Scientist: The surface this minibinder covers on Nitrobacter citrate lyase acyl carrier protein is mostly helical, edged by loops, and mixes charged side chains with a leucine and a tyrosine.

The target is: MSTWTLVARPEGDGIAADLTIDGGSPLTLGRVEIERLEAALENALAGVDDMYSRISCVNAGNQIVVSVDKITVAALRYDKADLMCSQLKELLAGQGTEFIG

The starting binder is: MRSLIEQLDEEFNEVFREAKEAIQLIQQAGSSPESDELIEQIRAFIRAYRAEYRARRRALEAQ

A model of the two together, with the target as the first chain:
Amino acid sequence: MSTWTLVARPEGDGIAADLTIDGGSPLTLGRVEIERLEAALENALAGVDDMYSRISCVNAGNQIVVSVDKITVAALRYDKADLMCSQLKELLAGQGTEFIG
Amino acid sequence: MRSLIEQLDEEFNEVFREAKEAIQLIQQAGSSPESDELIEQIRAFIRAYRAEYRARRRALEAQ
């Protein structure tokens, strides 16, 4: 069962985030990568595996497998994947800077 | 013993697991315009269910 922290910070004129899964090394995501992860989670939750970028989300039958550069970084039950997707949407909308999952 | 939120989250996971299985079975039976439409109906149900789940979860969190 994966847990995470997602912490937004300003970066230049935009936004970046540090995603730390299971106490591992932070994944630093620029705005484009935040958008791609949100979209990939949304697509996987809709039943469409998303492997378009270095960030991918695949519905493995009972959980969403999140990979970065072809390395699995999380295996999320559907409710956790939905939560992460929602947190990324809130972050992109400027509606929070620190999230836990 | 599980809280109401935990019960709701487990229900969510079960619904998605069942939906994925249903889509896989339809796909295994072969591709056709009819099977593609049925799959899209399941995906539309999932989108609606996610919205209801979020509303229910928010209501429970506010209690």

How do they meet?

Colleague: On binder helix 1, F12, N13 and F16 gather around target Y78 and its neighbors. On helix 2, R50 and R54 pair with target carboxylates. Every structure we discuss, and every gain, loss or lack of change, is a computed estimate rather than a measurement. Each variant is built on, and compared with, the best design so far, the parent sequence.

Scientist: What does N13Q+R47S do?

Colleague: It is predicted to be strongly deleterious, with no reliable pose. Binder N13 hydrogen-bonds to target D79 and the backbone of Y78 and D79, while binder R47 has no stable contact. Glutamine may be too long for those bonds, though the replacements aren't separated.

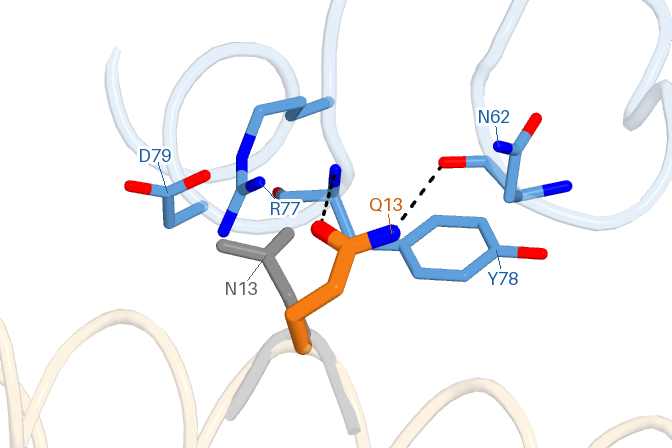
N13Q beside target R77, Y78 and D79, with the old side chain gray, the new one orange and target residues blue. Throughout, dashed lines are the polar contacts of just the one model drawn; a bond that most other predictions lack is treated as absent in the text.

Scientist: And K20Q+R43L?

Colleague: Predicted binding is weaker. Binder K20 rests against target N59 and G61, whereas Q20 hydrogen-bonds to the target's L45 backbone. Binder R43 bonds to the backbone of target A46 and G47, which a leucine side chain cannot do, and L43 only grazes A46.

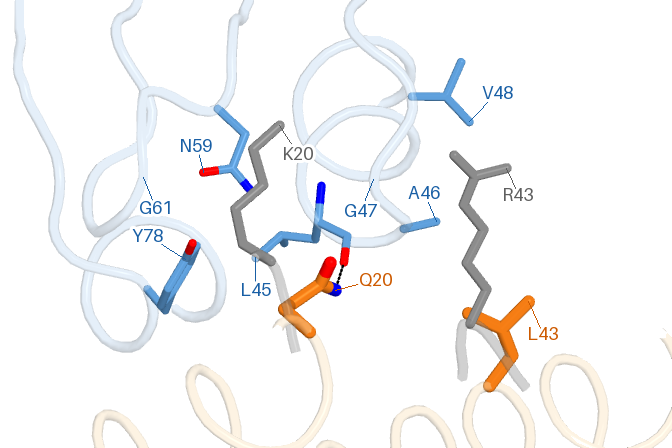
K20Q+R43L with target L45, A46, G47, N59 and G61.

Scientist: How about E10F+R50Y?

Colleague: It is predicted to bind far worse, and its placement is uncertain. In the parent sequence, E10 forms a salt bridge with target R77, and R50 bridges target E42 and D82. Neutral aromatic rings can replace none of those charge pairs, which probably matters.

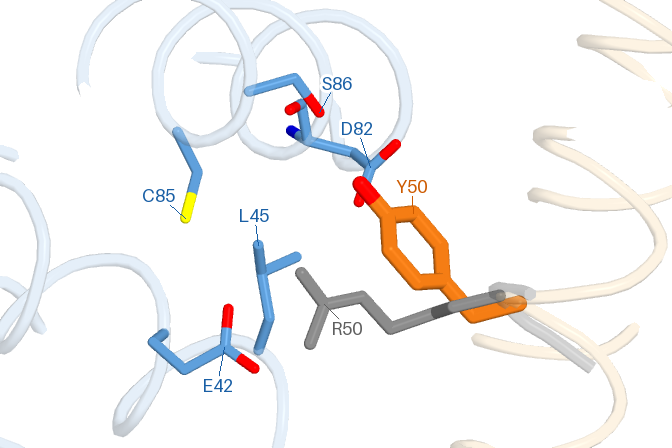
R50Y overlaid on the parent pose, near target E42, L45 and D82.

Scientist: What happens with N13L+R43M?

Colleague: The modelled interface deteriorates sharply, leaving no dependable pose. Both original side chains hydrogen-bond to the target backbone, and both replacements are nonpolar. Leucine is roughly asparagine's size but lacks its amide, so lost hydrogen bonding is a plausible cause.

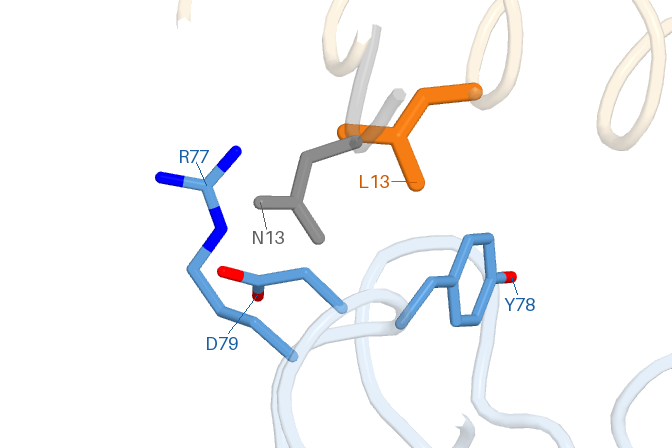
N13L next to target R77, Y78 and D79.

Scientist: And D9Y+F12W, both on helix 1?

Colleague: That is predicted to be very harmful. Binder D9 lies against the likewise negative target D79, and F12 nestles against target Y78, D79 and D82. Tyrosine removes the like charge, but two larger rings may crowd this patch. Without a trustworthy pose, that remains a guess.

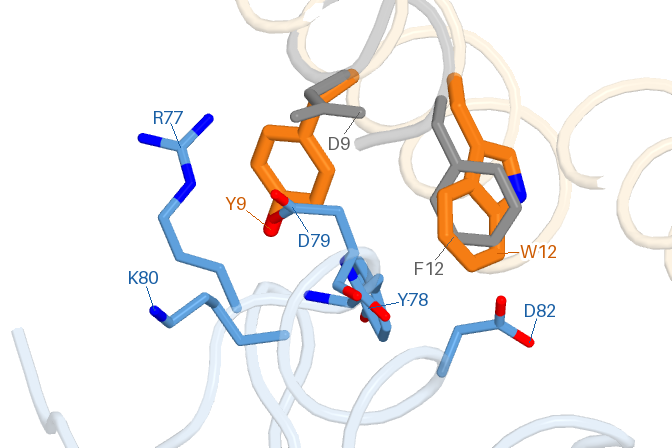
D9Y+F12W overlaid on the parent pose, around target Y78, D79 and D82.

Scientist: What about N13D+Y53H?

Colleague: Predicted binding is much weaker, with no settled arrangement. Aspartate keeps N13's shape but loses its hydrogen-bond donor and would put a negative charge beside target D79. Binder Y53, on helix 2, only skims target D79 and D82, so position 13 seems the likelier cause.

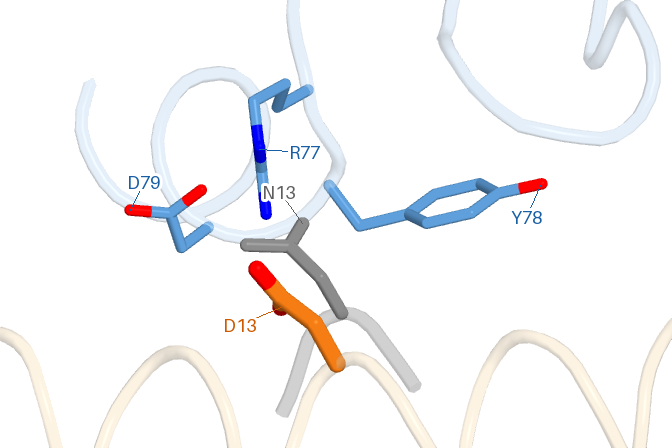
N13D overlaid on the parent pose, beside target R77, Y78 and D79.

Scientist: How does R43N+R50F fare?

Colleague: It is predicted to bind much worse and cannot be placed reliably. Asparagine may be too short to reach the target backbone as R43 does. Phenylalanine might preserve R50's packing against target L45, but not its salt bridges to E42 and D82.

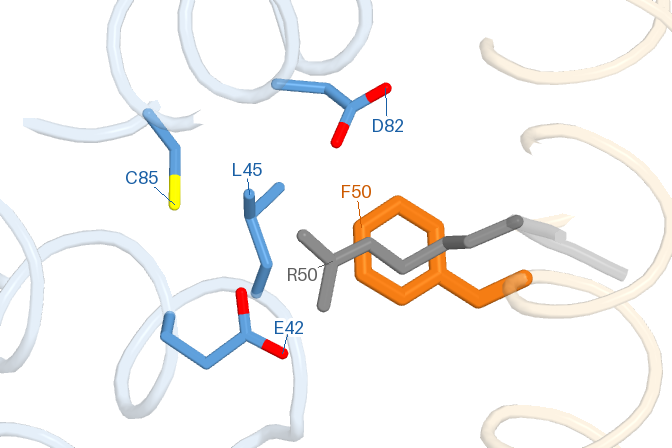
R50F among target E42, L45, D82 and C85.

Scientist: And N13Y+R54N?

Colleague: This pair is predicted to be highly deleterious, and its pose is unresolved. Tyrosine is probably too bulky for N13's place against the target backbone, while asparagine gives up R54's salt bridge with target D82.

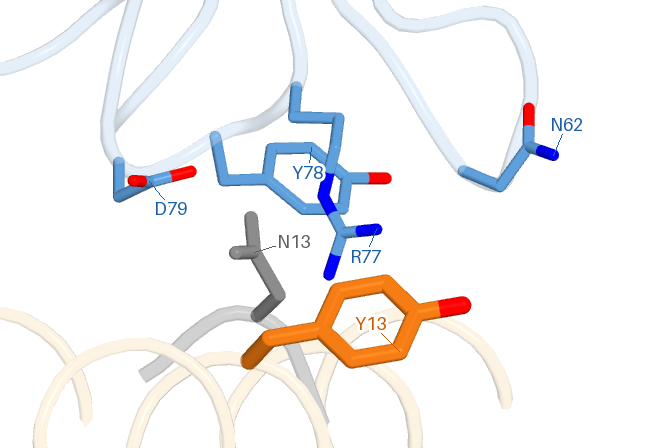
N13Y overlaid on the parent pose, near target N62, R77, Y78 and D79.

Scientist: What comes of D9T+N13M?

Colleague: Far weaker predicted binding, without a credible pose. Threonine removes the negative charge near target D79, but methionine cannot donate the hydrogen bonds that N13 supplies. Any electrostatic relief appears to be outweighed.

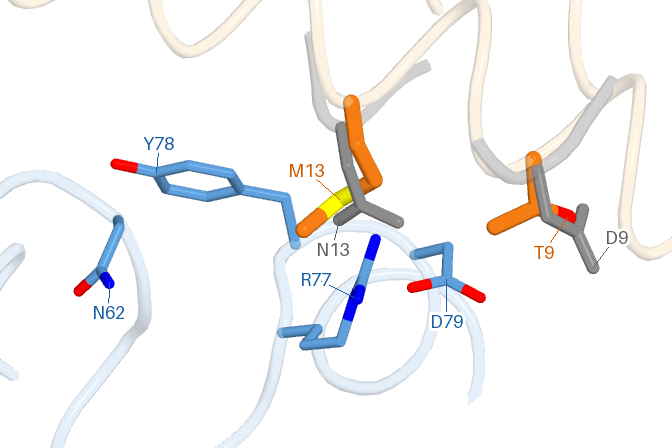
D9T+N13M overlaid on the parent pose, with target R77, Y78 and D79.

Scientist: And E10D+R54E?

Colleague: It is predicted to be harmful, and the geometry is uncertain. Shortening E10 may strain its salt bridge to target R77. Glutamate at 54 could suit target K89, but would face target D82 with a like charge where arginine forms a salt bridge.

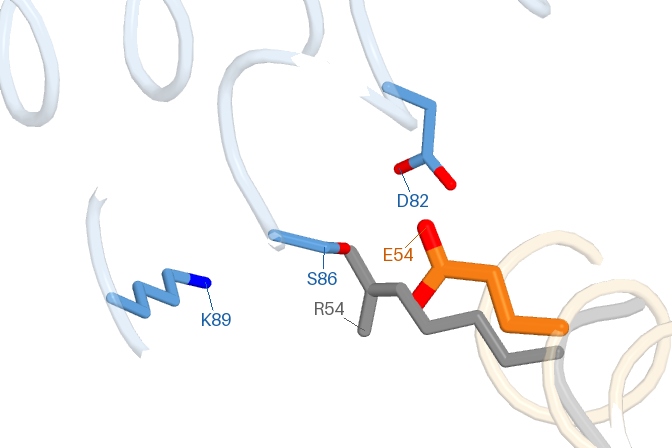
R54E overlaid on the parent pose, near target D82, S86 and K89.

Scientist: What about K20L+R54Q?

Colleague: It is predicted to bind far better and becomes the parent sequence. Binder position 20 leaves target N59 and G61 to pack against Y78, whose ring suits a nonpolar leucine. Q54 trades the salt bridge for hydrogen bonds to target D82 and S86, and removes a positive charge near target K89. Either replacement could drive the gain, which comes despite binder R43 losing its bond to target G47.

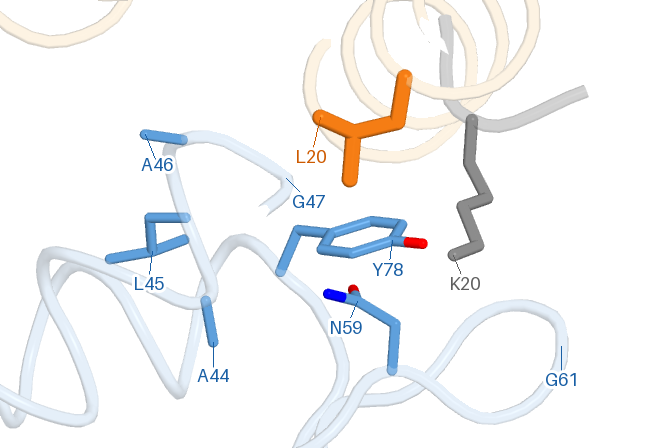
K20L with target L45, N59, G61 and Y78.

Scientist: How does N13V+F16V do?

Colleague: The modelled interface deteriorates greatly. N13's hydrogen bonds and F16's packing against target L45 and Y78 disappear, and the binder sits differently, with V13 against target D18 and V16 against target V7. The small, nonpolar valines apparently cannot hold the original site.

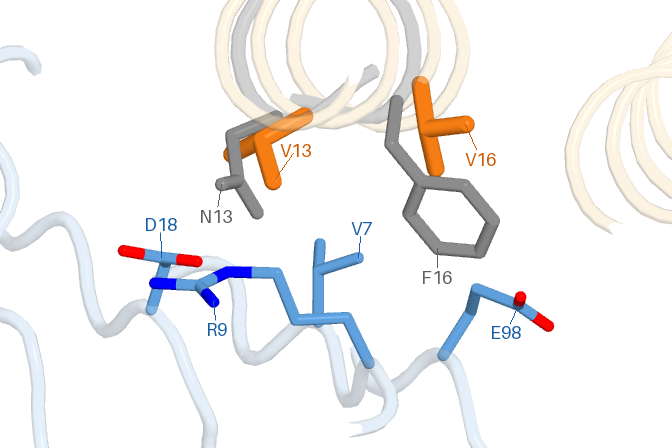
N13V+F16V near target V7 and D18, with the parent binder overlaid on the variant's pose.

Scientist: And E10K+R58Q?

Colleague: Predicted binding is weaker. In this parent sequence, E10 only brushes target R77. K10 makes no lasting contact, nor does either residue at 58 on helix 2. The contacts don't explain the loss, although lysine might repel R77.

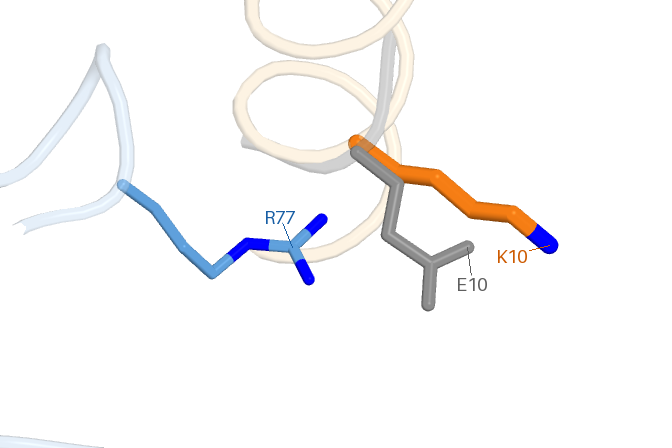
E10K and target R77.

Scientist: What does N13R+I46W do?

Colleague: It is predicted to be severely harmful, with no clear pose. Arginine is much longer than N13 and would bring positive charge near target R77. On helix 2, I46 lightly touches target L45, and tryptophan may not fit there.

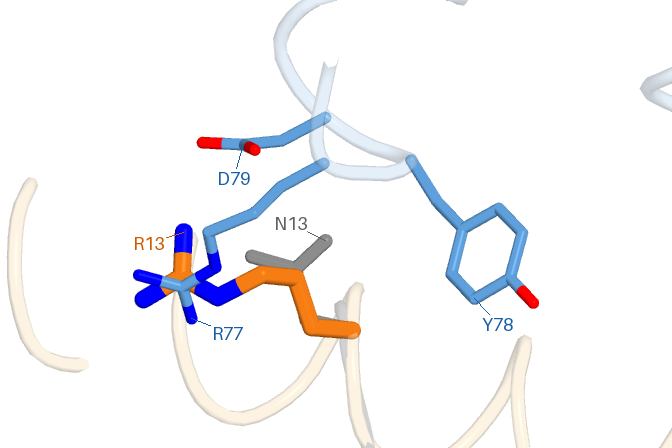
N13R overlaid on the parent pose, beside target R77, Y78 and D79.

Scientist: And N13H+Y53K?

Colleague: It is predicted to bind worse. H13 keeps a bond to the target's Y78 backbone and adds one to N62, but loses those to D79. Binder position 53 exchanges packing against target D79 for a salt bridge with D82, and binder Q54 loses its bond to target S86. The new contacts apparently don't repay the losses.

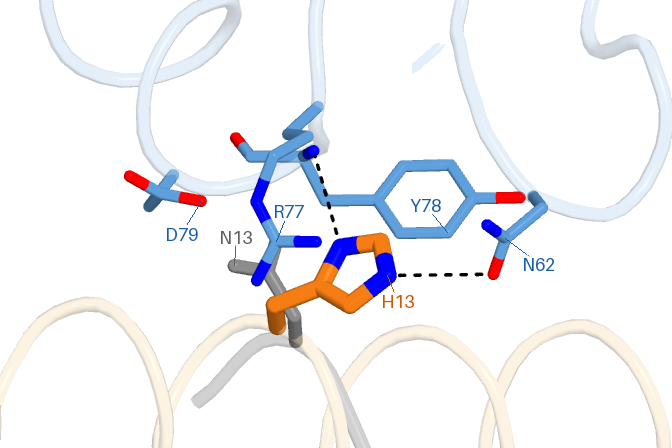
N13H among target N62, R77, Y78 and D79.

Scientist: How about F16M+Q24A?

Colleague: The pair is predicted to be beneficial and is carried into the parent sequence. F16 touches target L45 and Y78, while M16 touches only Y78. Position 24, on helix 1, has no stable contact before or after, and binder Q54's bond to target S86 goes. Flexible methionine may fit more comfortably, but the contacts don't account for the gain.

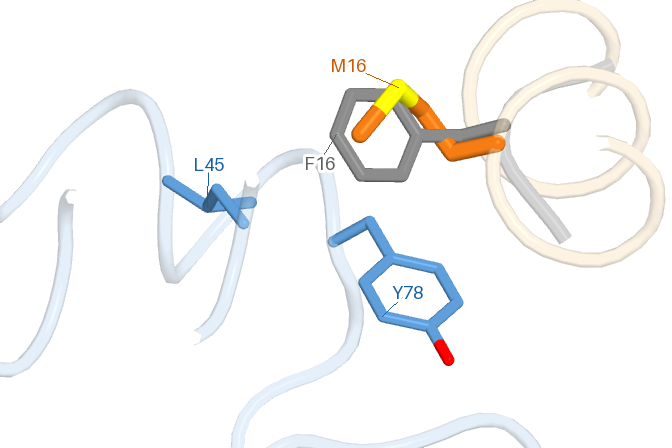
F16M beside target L45 and Y78.

Scientist: What happens with R50L+Y53K?

Colleague: Predicted binding is far weaker, and the binder shifts pose. R50's salt bridges to target E42 and D82 vanish, with L50 instead meeting target Q63 and A75. K53 loses tyrosine's faint contact with target D79 and D82. This suggests that R50 helps set the binder's position.

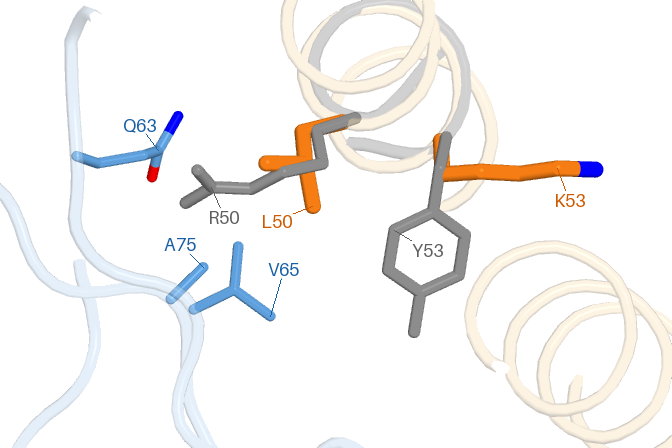
R50L+Y53K near target Q63, V65 and A75, with the parent binder overlaid on the variant's pose.

Scientist: And F12L+Q54R?

Colleague: It is predicted to be neutral, so the parent sequence stays. L12 retains contact with target D79 but loses Y78 and D82. R54 regains the salt bridge to target D82 and bonds to S86, though it sits near positive K89. Binder M16 also picks up target L45. Gains and losses may cancel.

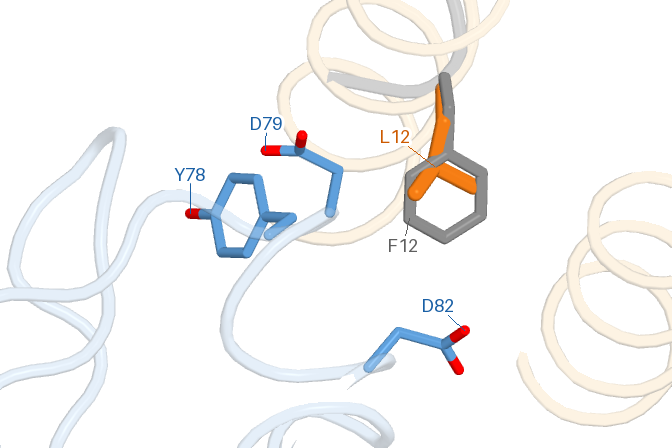
F12L with target Y78, D79 and D82.

Scientist: Which design is best overall?

Colleague: The one carrying F16M+K20L+Q24A+R54Q. Its interface is confidently modelled, and it is predicted to bind far better than the start.

Its sequence is: MRSLIEQLDEEFNEVMREALEAIALIQQAGSSPESDELIEQIRAFIRAYRAEYQARRRALEAQ

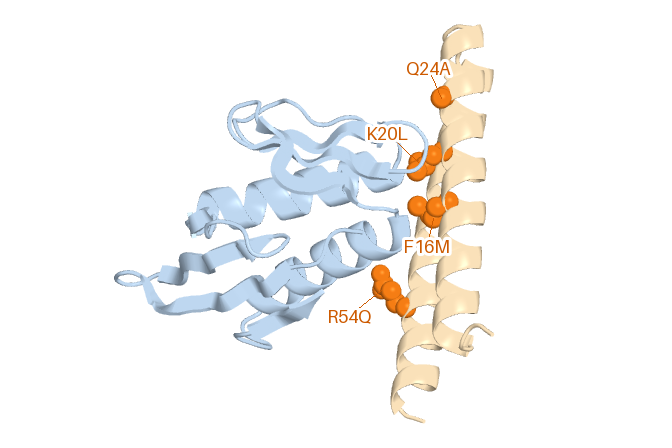
The final complex, with the target pale blue, the binder pale orange and side chains that differ from the start as orange spheres.

Scientist: What does this target want from a binder?

Colleague: Replacements always come in pairs here, so individual preferences are inferences. The predictions favor two polar anchors: asparagine at binder position 13, bonding to target Y78 and D79, and arginine at 50, bridging target E42 and D82. They favor nonpolar side chains around target Y78, here F12, M16 and L20, with leucine tolerated at 12 alongside R54.

At the edges, they favor keeping binder E10 near target R77, binder R43 on the target's A46 backbone, and a long hydrogen-bond donor, glutamine or arginine, at 54 facing target D82. They disfavor replacing N13, removing R50's charge, enlarging positions 9 and 12 together, and adding acidic side chains opposite target D79 or D82.